# A nanobody against the helical face of HPr

The surface covered by this nanobody was mostly helical, with aromatic side chains and methionine set among glutamines and arginines. It belonged to the phosphocarrier protein HPr from Bacillota. Nothing here rests on measurement: every structure and outcome was computed.

Target sequence: MQKLTYKVKKMVGIHARPASALAQFARMYQSDIKLYCQNRCANAKRMVEIMELSIHKDEEILFEICGEDECRVVKALQQYCHSYL

Starting nanobody: QVQLVESGGGLVQAGGSLRLSCAASGRTDSAFLRGWFRQAPGKEREFVAVVFTSSGSTDYAHSVKGRFTISRDNAKNTVYLQMNSLKPEDTAVYYCAVFDIGRSLDGSFYWGQGTQVTVSS

Co-folded model of the target and the binder:
């Protein structure tokens, strides 16, 4: 299992469009990807679940990644977060 | 809209080499990554190689690391996959992909139509 924490800084919130983008990106990988905010959990491959976390700017998020490609996923998510979140 | 056209596939003997090209129409300045996936008959599409456009870093599936090299020519808006030391298990349809978030943060994968690579023993 790999973990990545990140503080959201580039957007007001992860609403429908950013949630859809993140979910589509996450689906490219085979690992299970869980996204936490304030101890609430979402499947990062499911747009609606991401939206239900109600993530806003300056909130800390946690990805938990488990699977065959988990190290590749952590590397990709770090770049995704720094570019878009 | 981004349209992707793959070329360079074909039939090659084991141990041989091929170079795949993926030309994109339009600008891909906002693309997060460009890469290659493949699908063998009866199997799911699998990751092969990507390049992250901002950092220039690359990543490869374990099965191709050391044999395949992804590269790009930004002036031609083209991404390449150099495939060396080809094996019969590399036989698949190879798809070019772009993940583009755009200014509205409405991320989308764009896929080419695929190019067949067949490696005979």
């Amino acid at each position: 299992m790999q973990k990545l924490t990140y503080k959201v800084k580039k957007m007001v919130g992860i609403h429908a469009r950013p949630a859809s983008a993140l979910a589509q990106f996450a689906r490219m990988y085979q690992s299970d990807i869980k996204l936490y905010c304030q101890n609430r959990c979402a499947n990062a491959k499911r747009m609606v679940e991401i939206m239900e976390l109600s993530i806003h700017k300056d909130e800390e998020i946690l990805f938990e990644i488990c699977g065959e490609d988990e190290c590749r996923v952590v590397k990709a998510l770090q770049q995704y977060c720094h570019s878009y979140l | 809209q981004v349209q992707l056209v793959e070329s360079g596939g074909g039939l090659v003997q084991a141990g041989g080499s091929l170079r795949l090209s993926c030309a994109a129409s339009g600008r891909t300045d906002s693309a997060f990554l460009r890469g290659w996936f493949r699908q063998a008959p009866g199997k799911e599409r699998e990751f092969v190689a990507v390049v992250f456009t901002s950092s220039g870093s690359t990543d490869y599936a374990h099965s191709v690391k050391g044999r395949f090299t992804i590269s790009r020519d930004n002036a031609k808006n083209t991404v390449y996959l150099q495939m060396n030391s080809l094996k019969p298990e590399d036989t698949a349809v190879y798809y070019c992909a772009v993940f583009d978030i755009g200014r509205s943060l409405d991320g989308s994968f764009y896929w080419g139509q695929g190019t067949q690579v067949t490696v005979s023993s």

Numbering runs sequentially along each chain, without an antibody scheme. Each step mutated the incumbent, the best binder so far, and was compared with it.

## The aromatic patch

In step 1, F to S at position 32 was a large predicted loss for binding. In the binder's CDR1 loop, F32 had rested against target F25, Q79, Y80 and Y84. The variant could not be placed reliably, probably because a small hydroxyl group cannot replace a ring among aromatic neighbours.

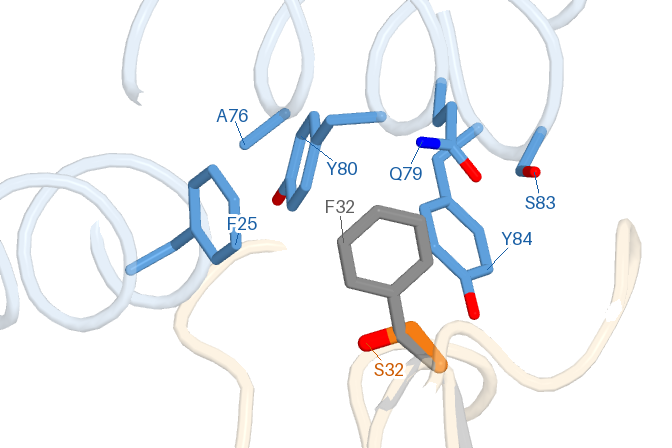
F to S at position 32, overlaid on the earlier pose, with the old side chain gray, the new one orange and target residues including F25, Y80 and Y84 blue. These views use one predicted model apiece and draw its polar contacts as dashes; only those that persist from model to model count as bonds in the text.

Step 2 introduced F to T at position 52, and predicted affinity worsened sharply. This CDR2 ring had covered target A76 and Q79. Threonine gave no dependable complex and was presumably too short to cover that stretch of helix.

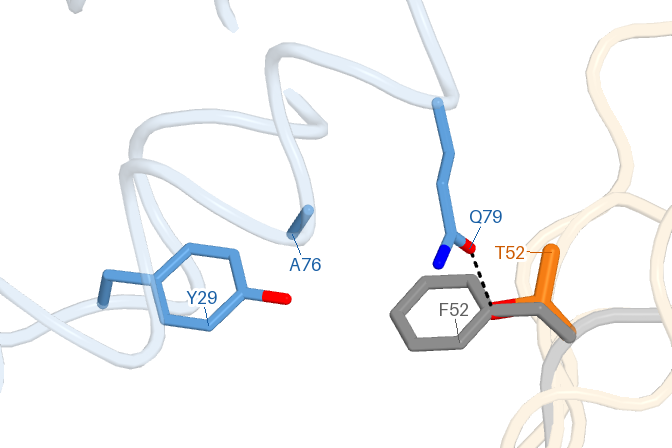
F to T at position 52, with target Y29, A76 and Q79.

In step 3, F to I at position 32 yielded a binder expected to grip far less firmly than the incumbent. Its placement was uncertain. Since isoleucine fared badly as serine had, the patch around target F25 and Y80 seemed to need a ring's size or flatness beyond mere hydrophobicity.

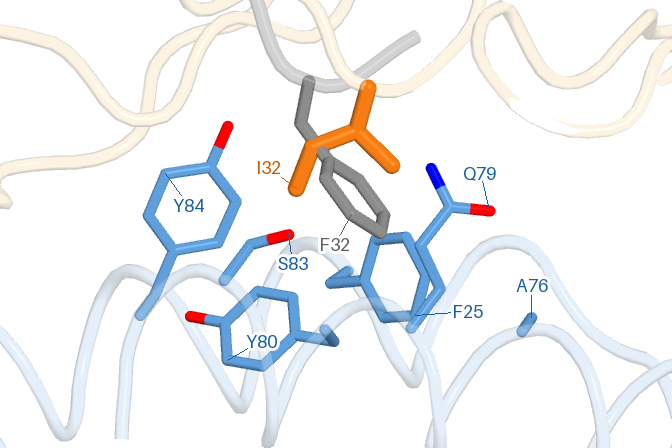
F to I at position 32, with target F25, Q79, Y80 and Y84.

Once step 4 put T to V at position 58 and F to G at position 99 into the sequence, predicted affinity was much lower. Binder T58 had only grazed target K75, whereas F99 in CDR3 had lain against target F25. No reliable pose emerged. Losing the ring was the likelier cause, though neither mutation was tested alone.

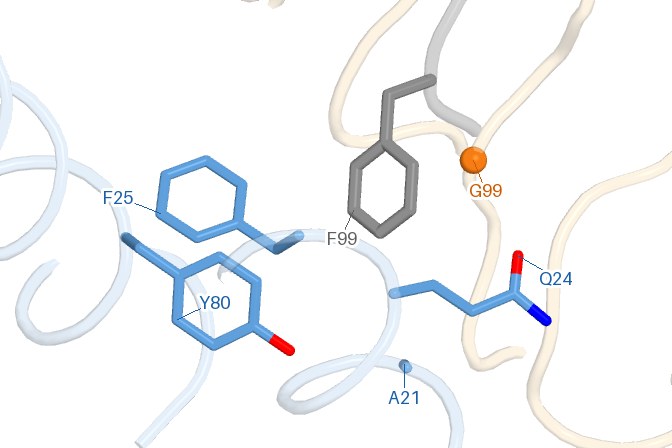
F to G at position 99, with target A21, Q24, F25 and Y80.

## Around target Q24 and Q79

In the step 5 variant, with L to V at position 33 and G to N at position 107, the binder's modelled hold was about the same. Valine lost leucine's contact with target M28, and asparagine only brushed target Q24, where glycine had made a backbone hydrogen bond. New CDR3 contacts with target A21 and R17 may have compensated. Neither mutation was kept.

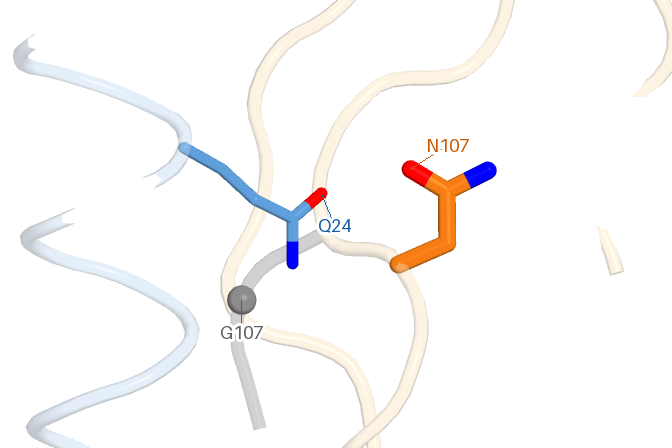
G to N at position 107 beside target Q24, with the old binder overlaid on the new pose.

The step 6 substitution, S to A at position 55, reduced predicted affinity. This CDR2 serine had hydrogen-bonded to target Q79, which alanine scarcely reached. The missing hydroxyl plausibly explained the decline, although binder L105 also lost contact with target P18.

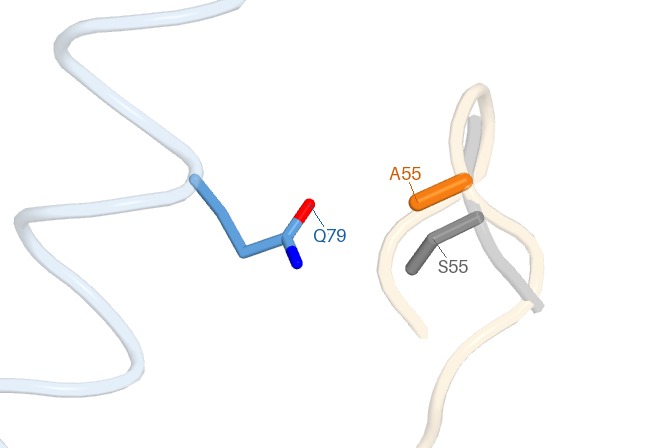
S to A at position 55, with target Q79.

In step 7, S to R at position 108 was a predicted gain for binding, and the variant became the incumbent. Both side chains merely skimmed target Q24, so direct contacts did not explain the gain. Binder L105 newly met target Y84, suggesting an indirect effect on how CDR3 sat.

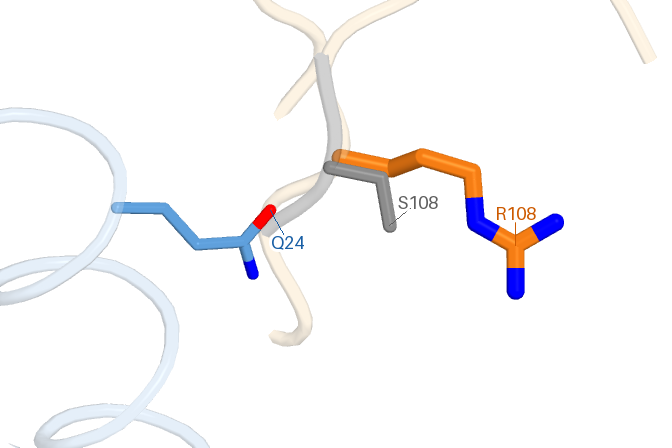
S to R at position 108, with target Q24.

## The CDR3 and CDR2 flanks

Step 8 paired L to V at position 33 with I to S at position 101, and computed affinity worsened greatly. Binder L33 had contacted target M28, and I101 had nestled against target Y80 and Y84. The variant had no trustworthy pose. Because V33 had been tolerated in step 5, suspicion fell on placing a small polar residue beside those tyrosines.

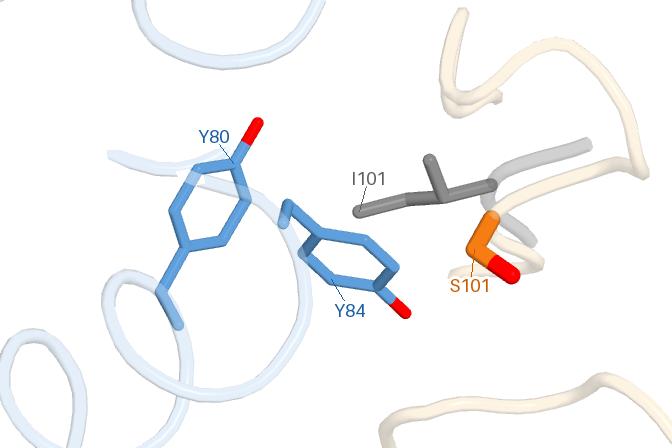
I to S at position 101, with target Y80 and Y84.

In step 9, S to N at position 57 yielded a binder predicted to grip much less firmly. In the incumbent, this serine made only glancing contact with target Q79, too little to explain the drop. A larger amide may have crowded the site, but the variant's structure was too uncertain to tell.

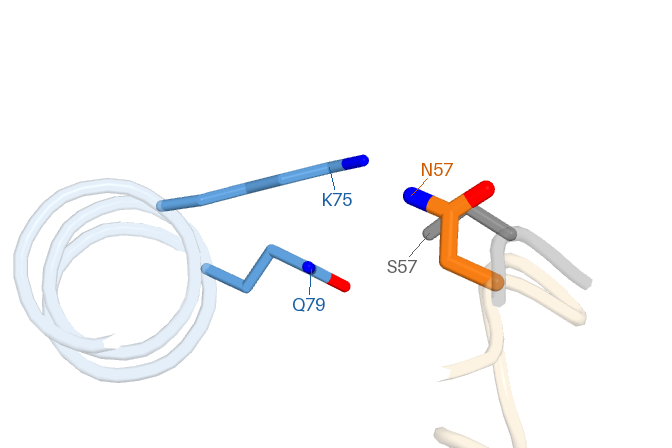
S to N at position 57, with target K75 and Q79.

Once L to G at position 105 was in place in step 10, expected affinity was essentially unchanged. Leucine had leaned on target P18 and Y84, while glycine lightly touched target M11, R17, P18 and A21. A salt bridge also appeared between binder D59 and target R72. The leucine seemed dispensable, but the incumbent stayed.

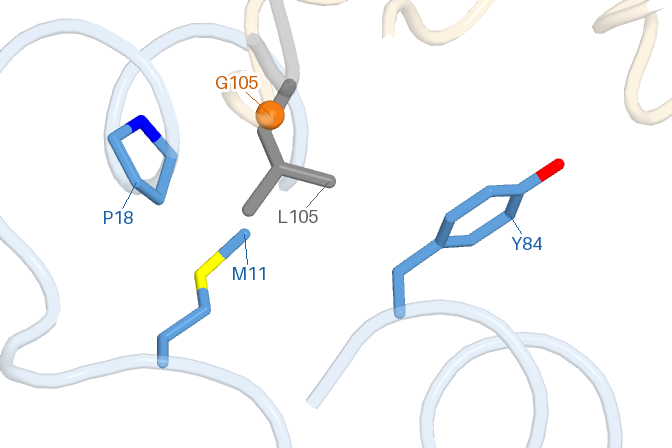
L to G at position 105, with target M11, P18 and Y84.

In the step 11 variant, with V to K at position 50 and T to R at position 58, the predicted hold was far weaker. Binder V50 had bordered target M28, and T58 had made a backbone hydrogen bond to target K75. No credible complex formed in the calculation. Two long cations may have suited neither that methionine nor the target's positive R72 and K75.

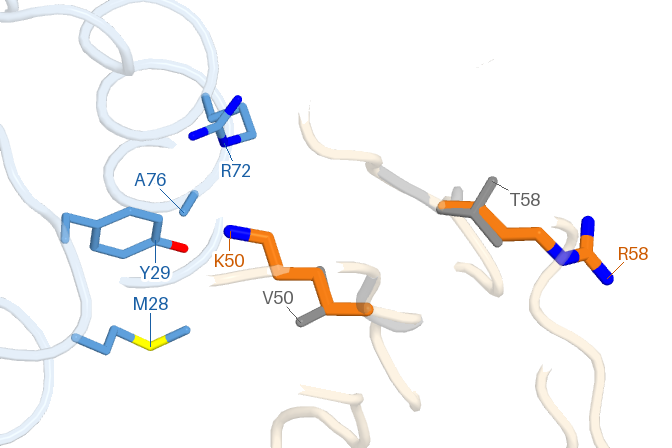
V to K at position 50 and T to R at position 58, overlaid on the earlier pose, with target M28, Y29, R72 and A76.

The step 12 substitution, G to I at position 107, greatly reduced predicted affinity. Glycine's backbone had hydrogen-bonded to target Q24, and the isoleucine variant found no convincing orientation. Asparagine had been tolerated here in step 5, so the trouble was perhaps isoleucine's greasy bulk, branched close to the backbone.

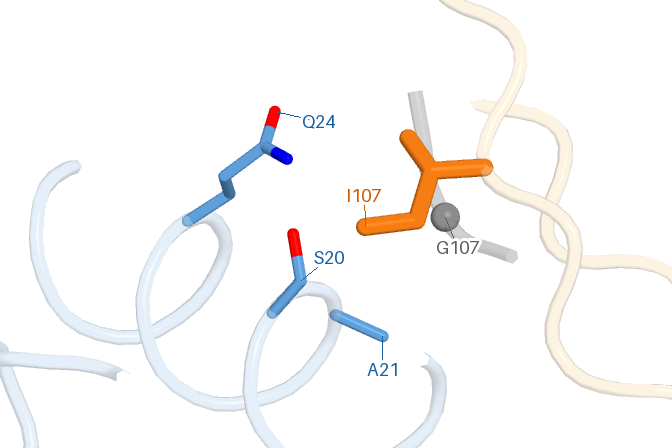
G to I at position 107, with target S20, A21 and Q24.

## Beside target R72 and R17

In step 13, D to Q at position 59 was a large predicted gain for binding. Aspartate had rested against target R72. Glutamine kept that contact and added hydrogen bonds to target Y29 and the backbone of R72. Its amide reaches farther and can donate hydrogen bonds as well as accept them, which probably mattered more than an opposite charge. Q59 joined R108 in the incumbent.

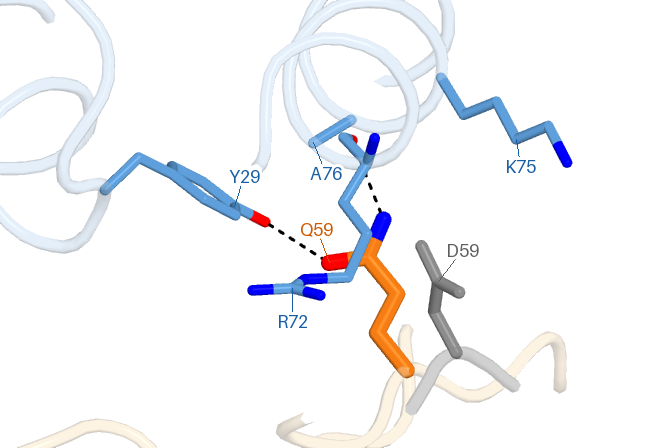
D to Q at position 59, with target Y29, R72, K75 and A76.

Step 14 brought S to R at position 104, and modelled affinity was roughly maintained. Serine had hardly met target R17, while arginine lay against it, bringing like charges together. Packing and repulsion may have cancelled, and the mutation was not kept.

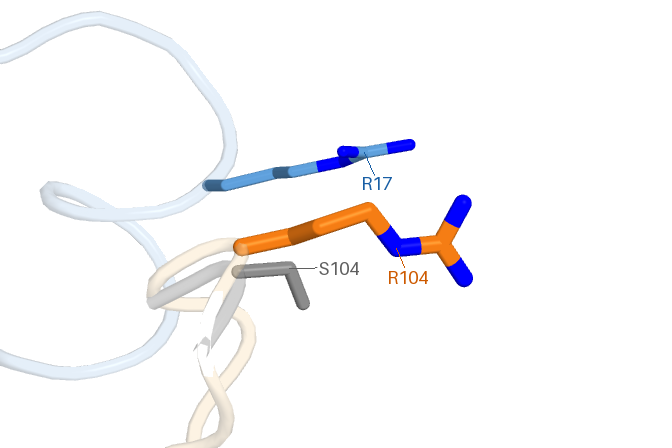
S to R at position 104, with target R17.

In step 15, L to G at position 105 yielded a binder expected to grip about as firmly as the incumbent. Leucine's packing against target P18 gave way to faint contacts with target R17, P18 and A21. Leucine stayed, though it again appeared to contribute little.

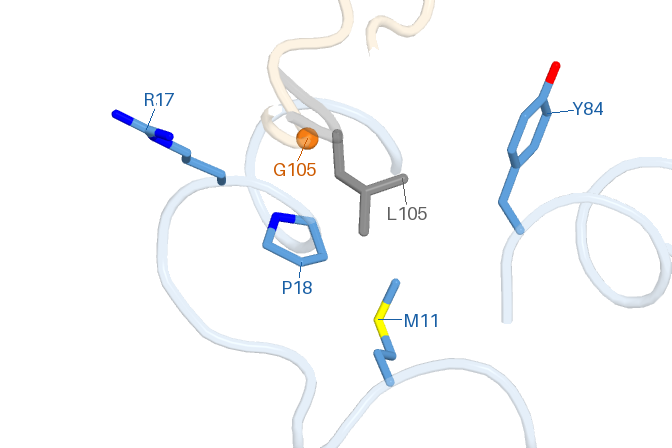
L to G at position 105, with target M11, R17, P18 and Y84.

## Along the helix bearing target Q24 and M28

Once step 16 added L to V at position 33 and D to E at position 100, predicted affinity was higher, and both mutations were carried forward. Leucine had touched target F25 and M28, and valine kept only M28. Neither acid at binder position 100 made lasting contact with the target.

Elsewhere, binder F47 gained contact with target Y29 and binder F99 with target Q24, while binder D106 left target R17. The interface may have settled differently, but neither mutation could be credited alone.

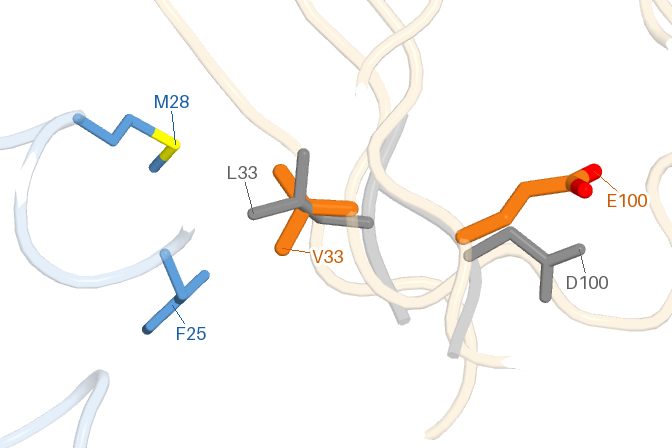
L to V at position 33 and D to E at position 100, with target F25 and M28.

In the step 17 variant, with R to K at position 108, the computed hold was about unchanged. Lysine, like arginine, only grazed target Q24, suggesting that either long cation served. Arginine was retained.

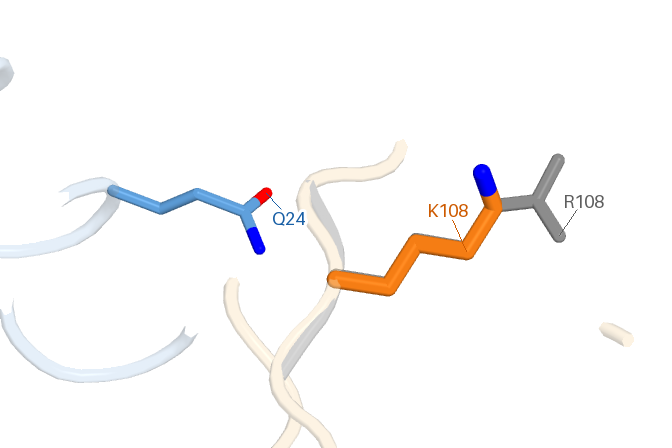
R to K at position 108, with target Q24.

## The whole interface

The best design carried L to V at position 33, D to Q at position 59, D to E at position 100 and S to R at position 108. It was predicted to bind far better than the starting nanobody, with a confidently modelled interface.

Final nanobody: QVQLVESGGGLVQAGGSLRLSCAASGRTDSAFVRGWFRQAPGKEREFVAVVFTSSGSTQYAHSVKGRFTISRDNAKNTVYLQMNSLKPEDTAVYYCAVFEIGRSLDGRFYWGQGTQVTVSS

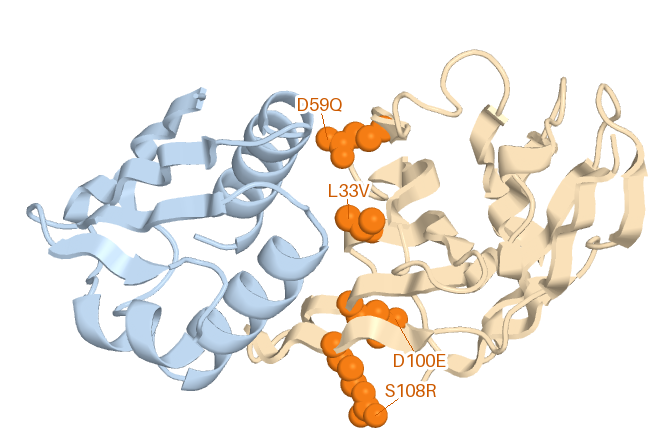
The final complex, with the target pale blue, the binder pale orange and the side chains that differ from the start as orange spheres.

The predictions favored a hydrophobic core: rings at binder positions 32 and 52 against target F25, A76, Q79, Y80 and Y84, supported, on the evidence of paired mutations, by binder F99 and I101. Binder V33, F37, V50 and F109 surrounded target M28.

At the rim, they favored serines at binder positions 55 and 57 beside target Q79, and especially glutamine at 59 for hydrogen bonds to target Y29 and R72. A long cation suited binder position 108, V33 and E100 helped as a pair, and positions 104 and 105 tolerated the changes tried. The predictions argued against shrinking the core rings, placing isoleucine at 107, or adding positive charges at 50 and 58 together.